User: The target is a thioesterase II family protein from Catenulispora.

Target sequence: MTRHRLYCFPHAGAGASFFASWRKLSAPDLDIVGIPLPGREKRFLEPPLESMAEVVETAALWIQEHQAAHPVDHVHLFGHSVGALLAFETSRRLAGTSLPLRSLFVSGASGPAGRQGFGAADLPDDEFIKRVADAVGYSHPAFGDPDLREMLLPPLRVDVTMHERYKPLSDEKLRIAVTALRGDKDLLIDTEDCEQWAEVTTADFELVLQQGGHMYLAENPGTLIDVVRSRIAAPRIAAL

Starting binder sequence: MKKKKKRFSKLREKLLKKAREVLAANPDGDPDLAFLRLAAWARKQIKKYADDDGDGHGDPDEFEELFIDVFDEVEKAL

Predicted complex (target, then binder):
């Protein structure tokens, strides 16, 4: 049985556990793994990383170690929002390695050359929280509890700031298939923004719409996972 | 040595008990929120562990390793 793994980067402020329920919705041939990031969940004692390059390097090393310890035949990366940019840059970092990287899934995000963020990075805390909630169409329940707010706000602010100040780390194109996903009612990211991802690869590109807003993947991850399983059945490599 | 080992074992039991309580309270809930609650609670415990009476020498690295181990154990149960 050919085995696949999807390494997943969450949206701003979230951790690997966001993807925990995805394992139940997958199949024996597709392993789903959330990337543990500093400053959240089991790594909450570490300060969050503020540099895209540092996050990408740390994630690439972690993925290589994890795959070496638990080998599968094909590796894929997934990311949502800022996590899409992280997944993309990490895919480029891994392209020259022996890792069997076959495709990239990017969700709810403009391509790397497009406009990033929604003007929240420099706002005071209360205004920042409101701007993020308005932009993504979802208010995180942690902000209703002062203790949970203290845990979520630092990594959220770091991730949103890193997102808004993002500059591509290189101009190299990928040679793996890229699938972009968008909630059809996403008010932050439109279809044209998502189609910018066609330019990051010399291989196959497809845009797939999902039902819902910017956080569609939280409400119905099953349809997203069905798209992933359909796309990984025939990964393509562009001619050199 | 024995005092530190006994203290560390008790902390592990508290972490495991709390982690299971948080997850059991929201069996169909958002695991992101559940683990955020666990981390917030654990941060208060690390301060108590590091500052507690007399010794005041709890090792934050030992706490972090223990928390990671407990987190991984309960995450597998999801």

Advisor: Every structure and binding effect discussed here is a computational prediction, not a measurement.

User: Binder Ala40, in helix 2, rests against target Met151. Following Ala40Gln, how does predicted binding compare with the starting sequence?

Advisor: It is predicted to be worse, so the starting sequence remains the parent. Gln40 touches target Met151 and Asp147, but binder Lys44 loses its salt bridge to Asp147. The longer side chain may crowd that pairing.

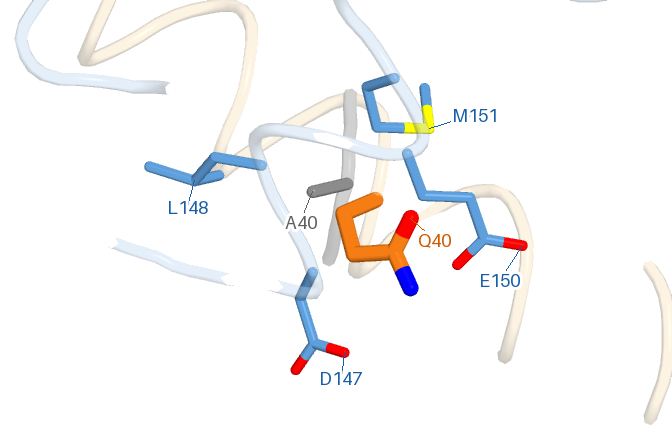
Ala40Gln beside target Asp147, Glu150 and Met151, with the old side chain gray, the new one orange and target residues blue. The close-ups each come from a single predicted structure, whose polar contacts are dashed; the description keeps to bonds found in a majority of the models.

User: Also in helix 2, Leu33 touches target Ala142, and Lys44 pairs with target Asp147. Could Leu33Ala with Lys44Leu boost predicted affinity?

Advisor: No, the pair likely reduces it and is dropped. Ala33 only grazes target His140, Pro141 and Leu148, and Leu44 has no stable partner. Binder Asp28 and Asp30 gain contacts, apparently too little compensation. Lost packing, the lost salt bridge or both could be responsible.

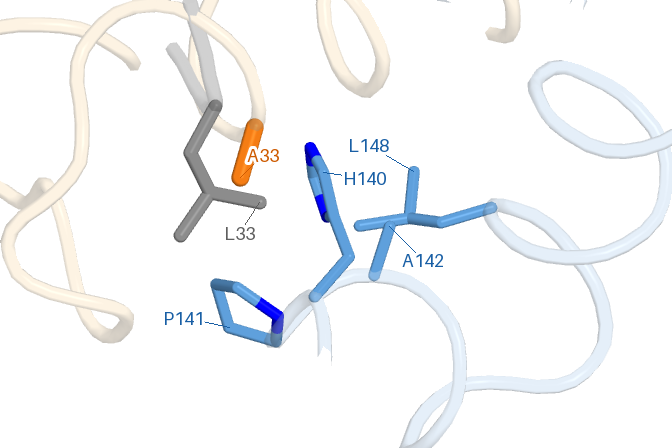
Leu33Ala near target His140, Pro141, Ala142 and Leu148.

User: In the same helix, Pro31 touches target Ser17, while Gln45 has no steady contact. Do Pro31Phe and Gln45Glu make a weaker predicted binder?

Advisor: No, a stronger one is predicted, and this mutant becomes the parent sequence. Phe31 lies against target Ala20 and Ser21, Glu45 makes no steady contact, and binder Leu33 leaves target Ala142. The ring may add useful hydrophobic surface, but the two mutations' effects cannot be separated.

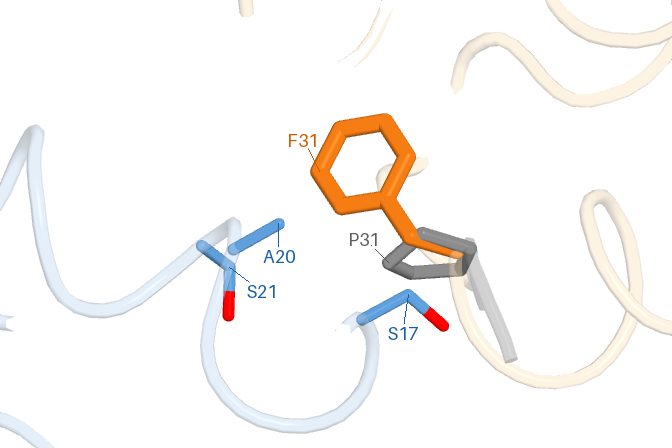
Pro31Phe beside target Ser17, Ala20 and Ser21.

User: Glu64, in helix 3, touches target Leu45 and sits near the like-charged target Glu46. Is Glu64Gly expected to keep, gain or lose binding?

Advisor: It is likely to keep it, and the parent stays. Gly64 hardly reaches Leu45. Relief from repulsion may offset the lost packing, or neither may matter much.

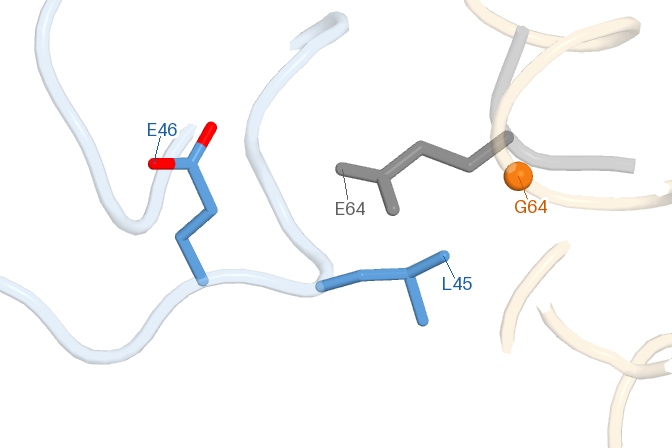
Glu64Gly near target Leu45 and Glu46.

User: Phe67, in helix 3, lies against target Lys42 and Phe44. Is the Phe67Ile mutant predicted to bind more tightly than the parent sequence?

Advisor: Yes, tighter binding is predicted, and Ile67 is carried forward. It keeps both partners and adds target Leu45. Binder Leu33 regains target Ala142 and Ala40 reaches target Asp147, though Glu75 loses a backbone hydrogen bond with target Arg23. A compact, branched side chain probably fits this loop better than a ring.

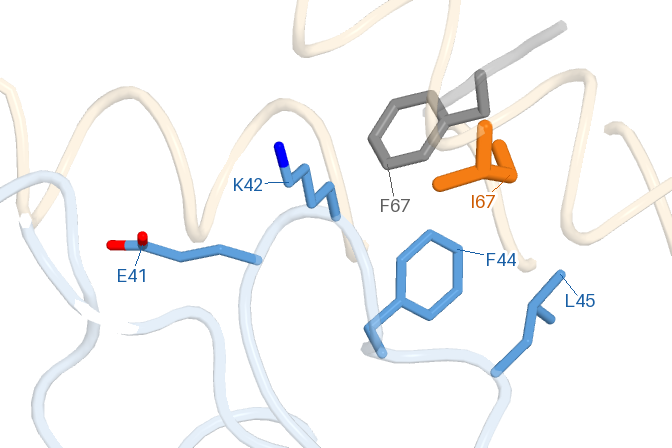
Phe67Ile beside target Lys42, Phe44 and Leu45.

User: Ala39, in helix 2, sits against target Phe44. Following Ala39Glu, how does predicted binding compare with the parent's?

Advisor: It comes out worse, so alanine stays. Glu39 touches target Arg40, Phe44 and Met151 and hydrogen-bonds to the backbone of target Glu41, while binder Asp32 loses its hydrogen bond to target His140. A larger, charged group in this partly hydrophobic spot probably costs more than its contacts repay.

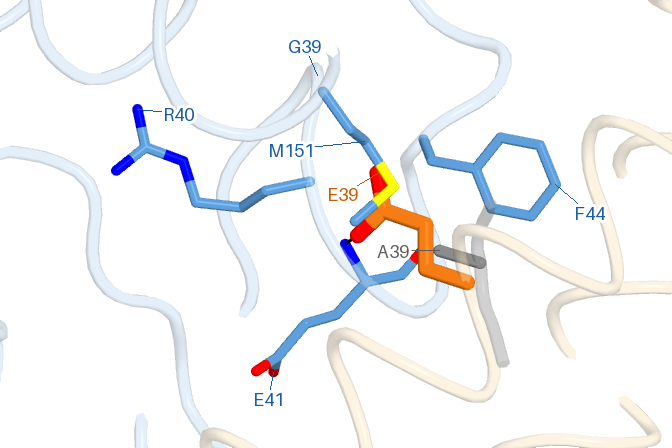
Ala39Glu among target Arg40, Glu41, Phe44 and Met151.

User: Lys4, in helix 1, has no lasting contact with the target. Could Lys4Ile boost predicted affinity?

Advisor: No, binding likely stays level, and the mutation is not kept. Ile4 is also away from the interface, which probably explains the indifference.

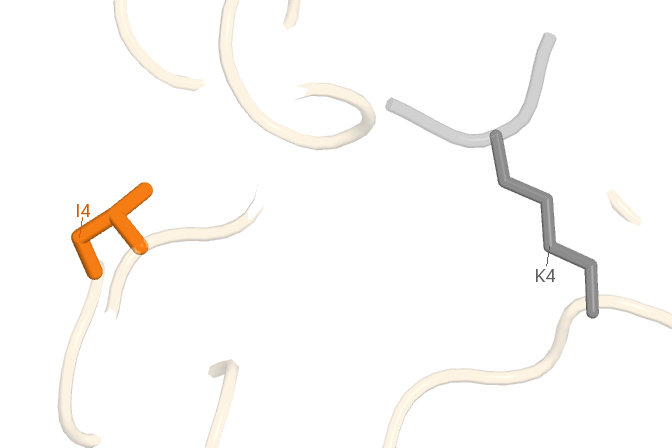
Lys4Ile, with the old binder laid onto the new pose and no target residue close enough to draw.

User: In helix 3, Phe63 brushes target Leu45, and Phe71 lies against target Glu41, Lys42 and Phe44. Do Phe63Tyr and Phe71Asn weaken predicted binding?

Advisor: Yes, it is predicted to be far weaker, and both are discarded. Tyr63 has no steady contact, and Asn71 only skims target Lys42, Arg43 and Glu46. Binder Ala40 loses target Met151, and Ile67 loses Lys42. Removing the ring at 71 is a plausible cause, but Tyr63 may contribute.

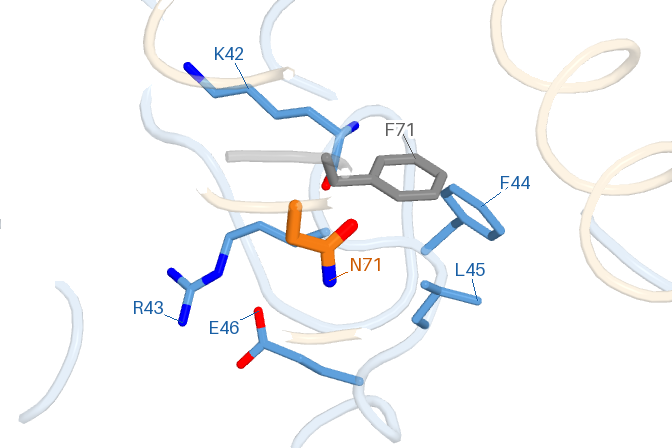
Phe71Asn near target Lys42, Arg43, Phe44 and Glu46, with the old binder laid onto the new pose.

User: In the current parent, Phe31 only grazes target Ser17. Is Phe31Val expected to keep, gain or lose binding?

Advisor: It is likely to keep it, and Phe31 stays. Val31 settles against target Ser17 and Ala20, while binder Asp32 and Leu33 lose target His140 and Ala142. An aromatic ring seems unnecessary here.

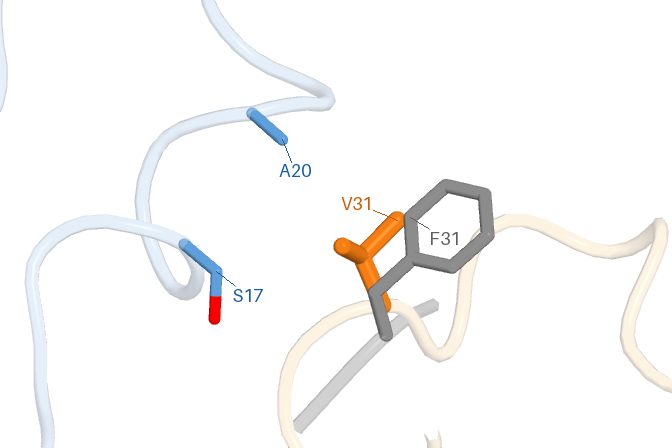
Phe31Val beside target Ser17 and Ala20.

User: In helix 2, Phe35 touches target Ser17 and Glu41, and Ala39 touches target Phe44. Is a mutant with Phe35Tyr and Ala39Tyr predicted to bind more tightly?

Advisor: No, predicted binding is much weaker, so the parent stands. Tyr35 trades Ser17 for target Lys42, and Tyr39 touches target Phe44, Leu45 and Met151. Binder Ala42 and Arg43 both lose Phe44. Bulk at 39 may wedge the helix away, although Tyr35 could share the blame.

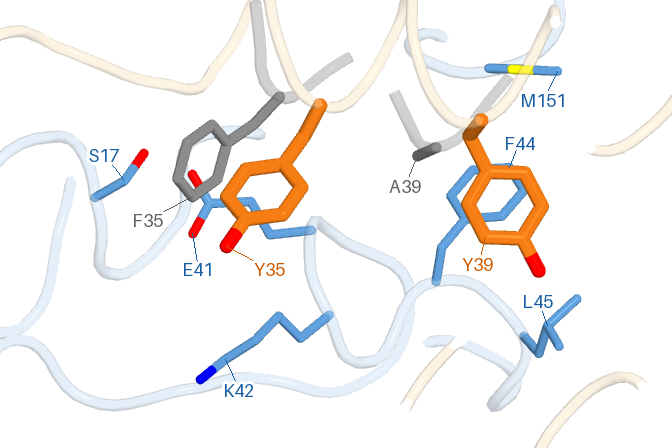
Phe35Tyr and Ala39Tyr among target Ser17, Glu41, Lys42, Phe44, Leu45 and Met151.

User: Leu36, in helix 2, nestles against target Met151 and Leu152. Following Leu36Pro, how does predicted binding compare with the parent's?

Advisor: It is predicted to be far worse, and leucine stays. Pro36 holds only Leu152, while binder Phe35 loses target Glu41 and Ala40 loses Met151. Proline offers less hydrophobic reach and cannot donate a helical hydrogen bond, so it probably harms both packing and helix shape.

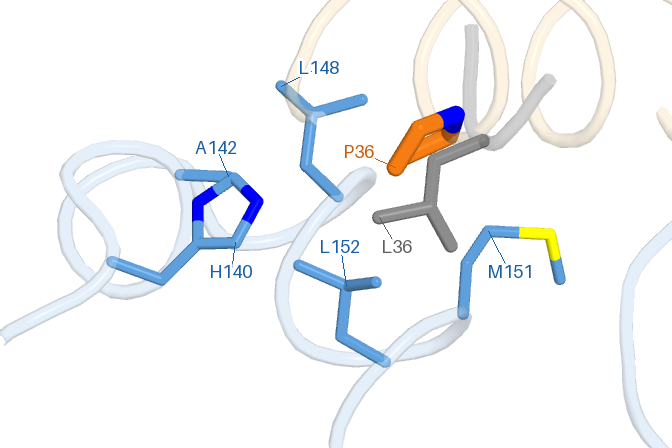
Leu36Pro near target Leu148, Met151 and Leu152.

User: Could Phe35Gln, replacing the ring that touches target Ser17 and Glu41, boost predicted affinity?

Advisor: No, it likely reduces binding and is dropped. Gln35 touches the same two residues, so the partners alone do not explain the loss. A broad, rigid ring may cover them better than a flexible polar chain.

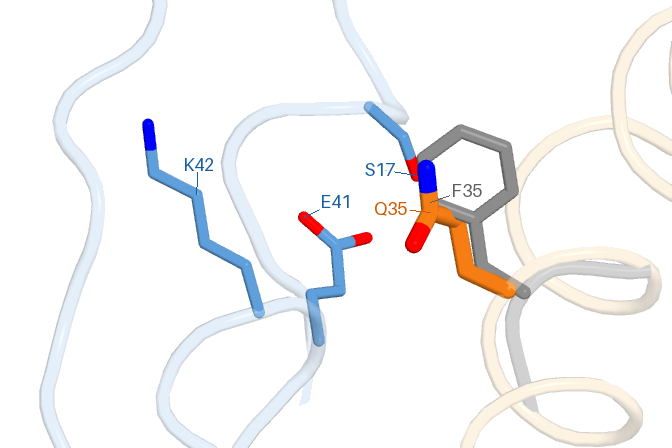
Phe35Gln beside target Ser17, Glu41 and Lys42.

User: Binder Leu33 rests on target Ala142. Does Leu33Phe make a weaker predicted binder?

Advisor: No, predicted binding is about unchanged, and Leu33 stays. Phe33 spreads over target His140, Pro141, Ala142 and Leu148, but binder Asp32 loses its hydrogen bond to His140. There seems to be room for a ring, with gains and losses roughly cancelling.

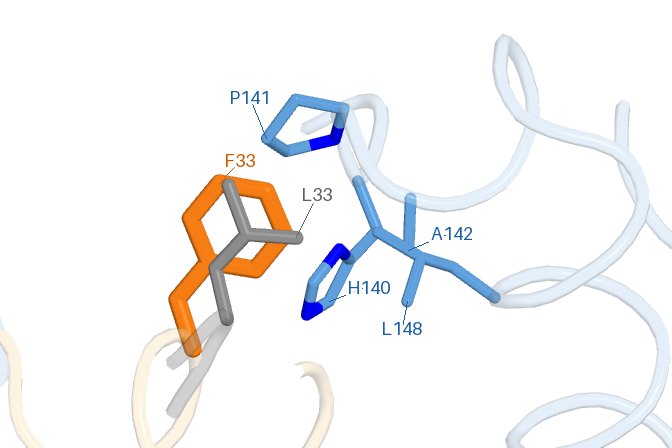
Leu33Phe against target His140, Pro141, Ala142 and Leu148.

User: Binder Glu64 still touches target Leu45, near the negative target Glu46. Is Glu64Gln expected to keep, gain or lose binding?

Advisor: It is likely to keep it, leaving the parent in place. Gln64 touches and hydrogen-bonds to Glu46, while binder Ile46 loses Leu45. With glycine also neutral, this position and its repulsion seem to matter little.

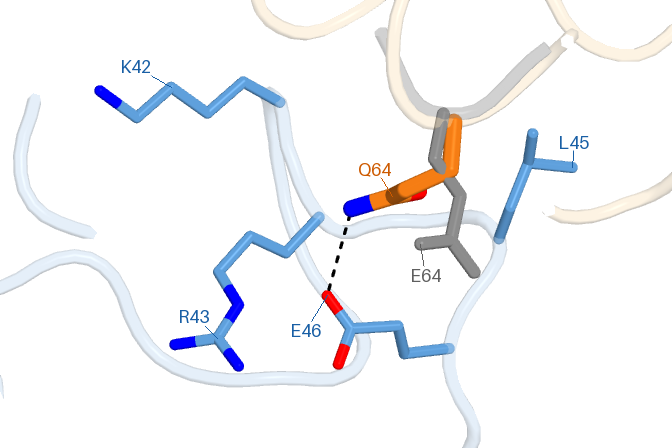
Glu64Gln near target Leu45 and Glu46.

User: Leu78, at the binder's C-terminus, lightly touches target Ala20 and Arg23. Is Leu78Glu predicted to bind more tightly?

Advisor: No, predicted binding is weaker, so leucine stays. Glu78 finds no steady partner, not even the positive Arg23. Light hydrophobic cover may be useful here, though such faint contacts explain little.

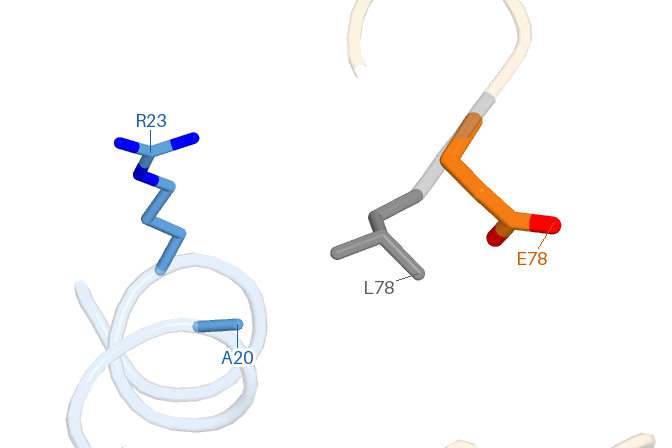
Leu78Glu near target Ala20 and Arg23.

User: Following Ala39His, at the binder position facing target Phe44, how does predicted binding compare with the parent's?

Advisor: It is predicted to be far worse, and the mutation is discarded. His39 touches target Phe44 and Met151, but binder Phe35 loses target Glu41, Leu36 loses target Leu152, and Asp32 shifts from target His140 to Ala14 and Gly15. All three larger residues tried at 39 accompany a predicted loss, suggesting too little room.

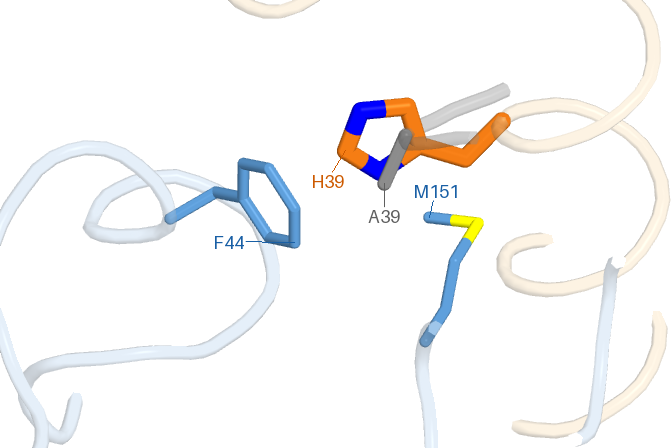
Ala39His beside target Phe44 and Met151.

User: Binder Ile67 touches target Lys42, Phe44 and Leu45. Could Ile67Val boost predicted affinity?

Advisor: No, binding likely stays level, and Ile67 remains. Val67 keeps Lys42 and Phe44 but loses Leu45. This suggests that isoleucine's advantage over phenylalanine comes from its compact, branched shape more than from reaching Leu45.

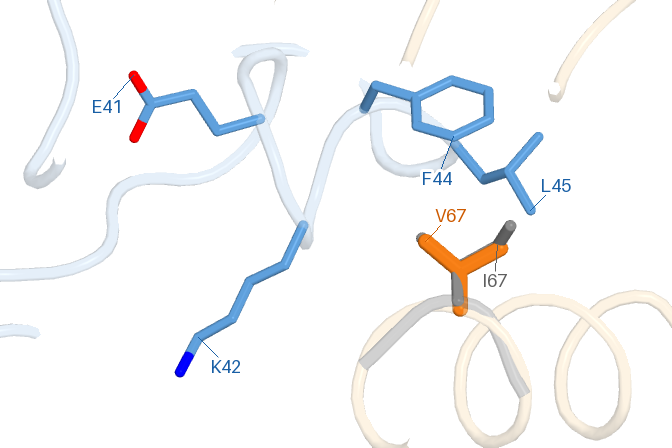
Ile67Val beside target Lys42, Phe44 and Leu45.

User: Ile68, in helix 3, touches target Lys42. Does Ile68Tyr make a weaker predicted binder?

Advisor: No, a stronger one is predicted, and it becomes the parent sequence. Tyr68 lies against target Lys42 and Arg43, forms a backbone-to-backbone hydrogen bond with Lys42, and hydrogen-bonds to target Trp62. Binder Glu75 also regains its backbone hydrogen bond with target Arg23. Tyrosine probably suits this site because its ring can cover the long stems of lysine and arginine while its hydroxyl reaches a polar partner.

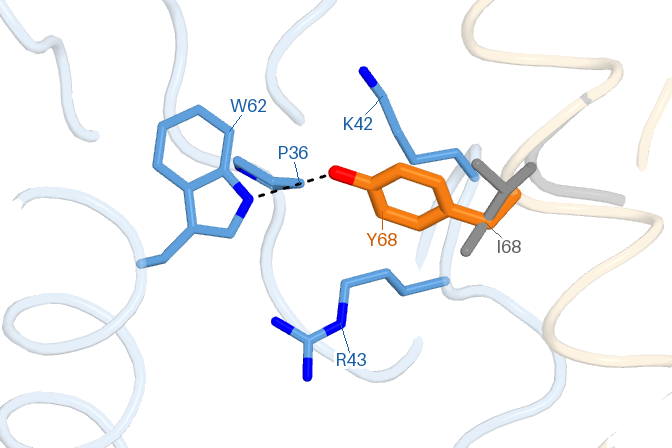
Ile68Tyr among target Pro36, Lys42, Arg43 and Trp62.

User: Which design is best overall?

Advisor: That mutant, which carries Pro31Phe, Gln45Glu, Phe67Ile and Ile68Tyr. It is predicted to bind far better than the starting sequence, with a confidently modelled interface.

Final binder sequence: MKKKKKRFSKLREKLLKKAREVLAANPDGDFDLAFLRLAAWARKEIKKYADDDGDGHGDPDEFEELIYDVFDEVEKAL

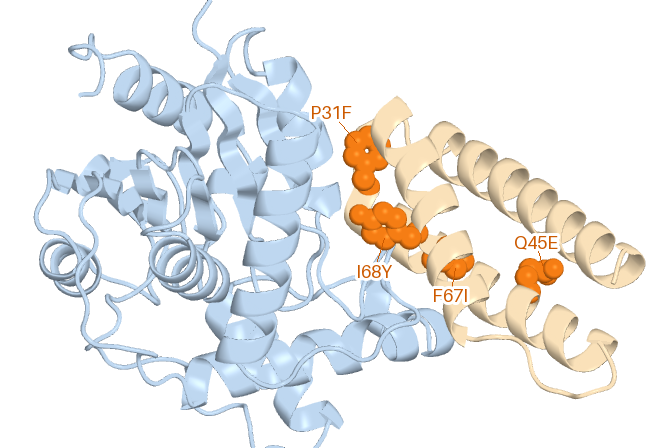
The final complex, with the target pale blue, the binder pale orange and side chains that differ from the start as orange spheres.

User: What does this target want from a binder?

Advisor: The predictions favor two helices gripping the target's loop from Glu41 to Leu45 and its hydrophobic patch at Met151 and Leu152.

On binder helix 2, they favor phenylalanine at 35 over target Ser17 and Glu41, leucine at 36 on the patch, and small alanines at 39 and 40. Binder Arg43 and Lys44 form salt bridges with target Glu150 and Asp147, though neither was changed alone.

On helix 3, they favor isoleucine or valine at 67, tyrosine at 68 and probably phenylalanine at 71, all around target Lys42, which also pairs with binder Asp72 and Glu75. Binder positions 31 and 33 accept more than one hydrophobic side chain, and 4 and 64 appear tolerant.

The predictions argue against bulk at 39, proline at 36, glutamine at 35 or 40, and glutamate at 78. Extra contacts are no guarantee of better predicted binding, especially when a larger side chain disturbs those its neighbors already make.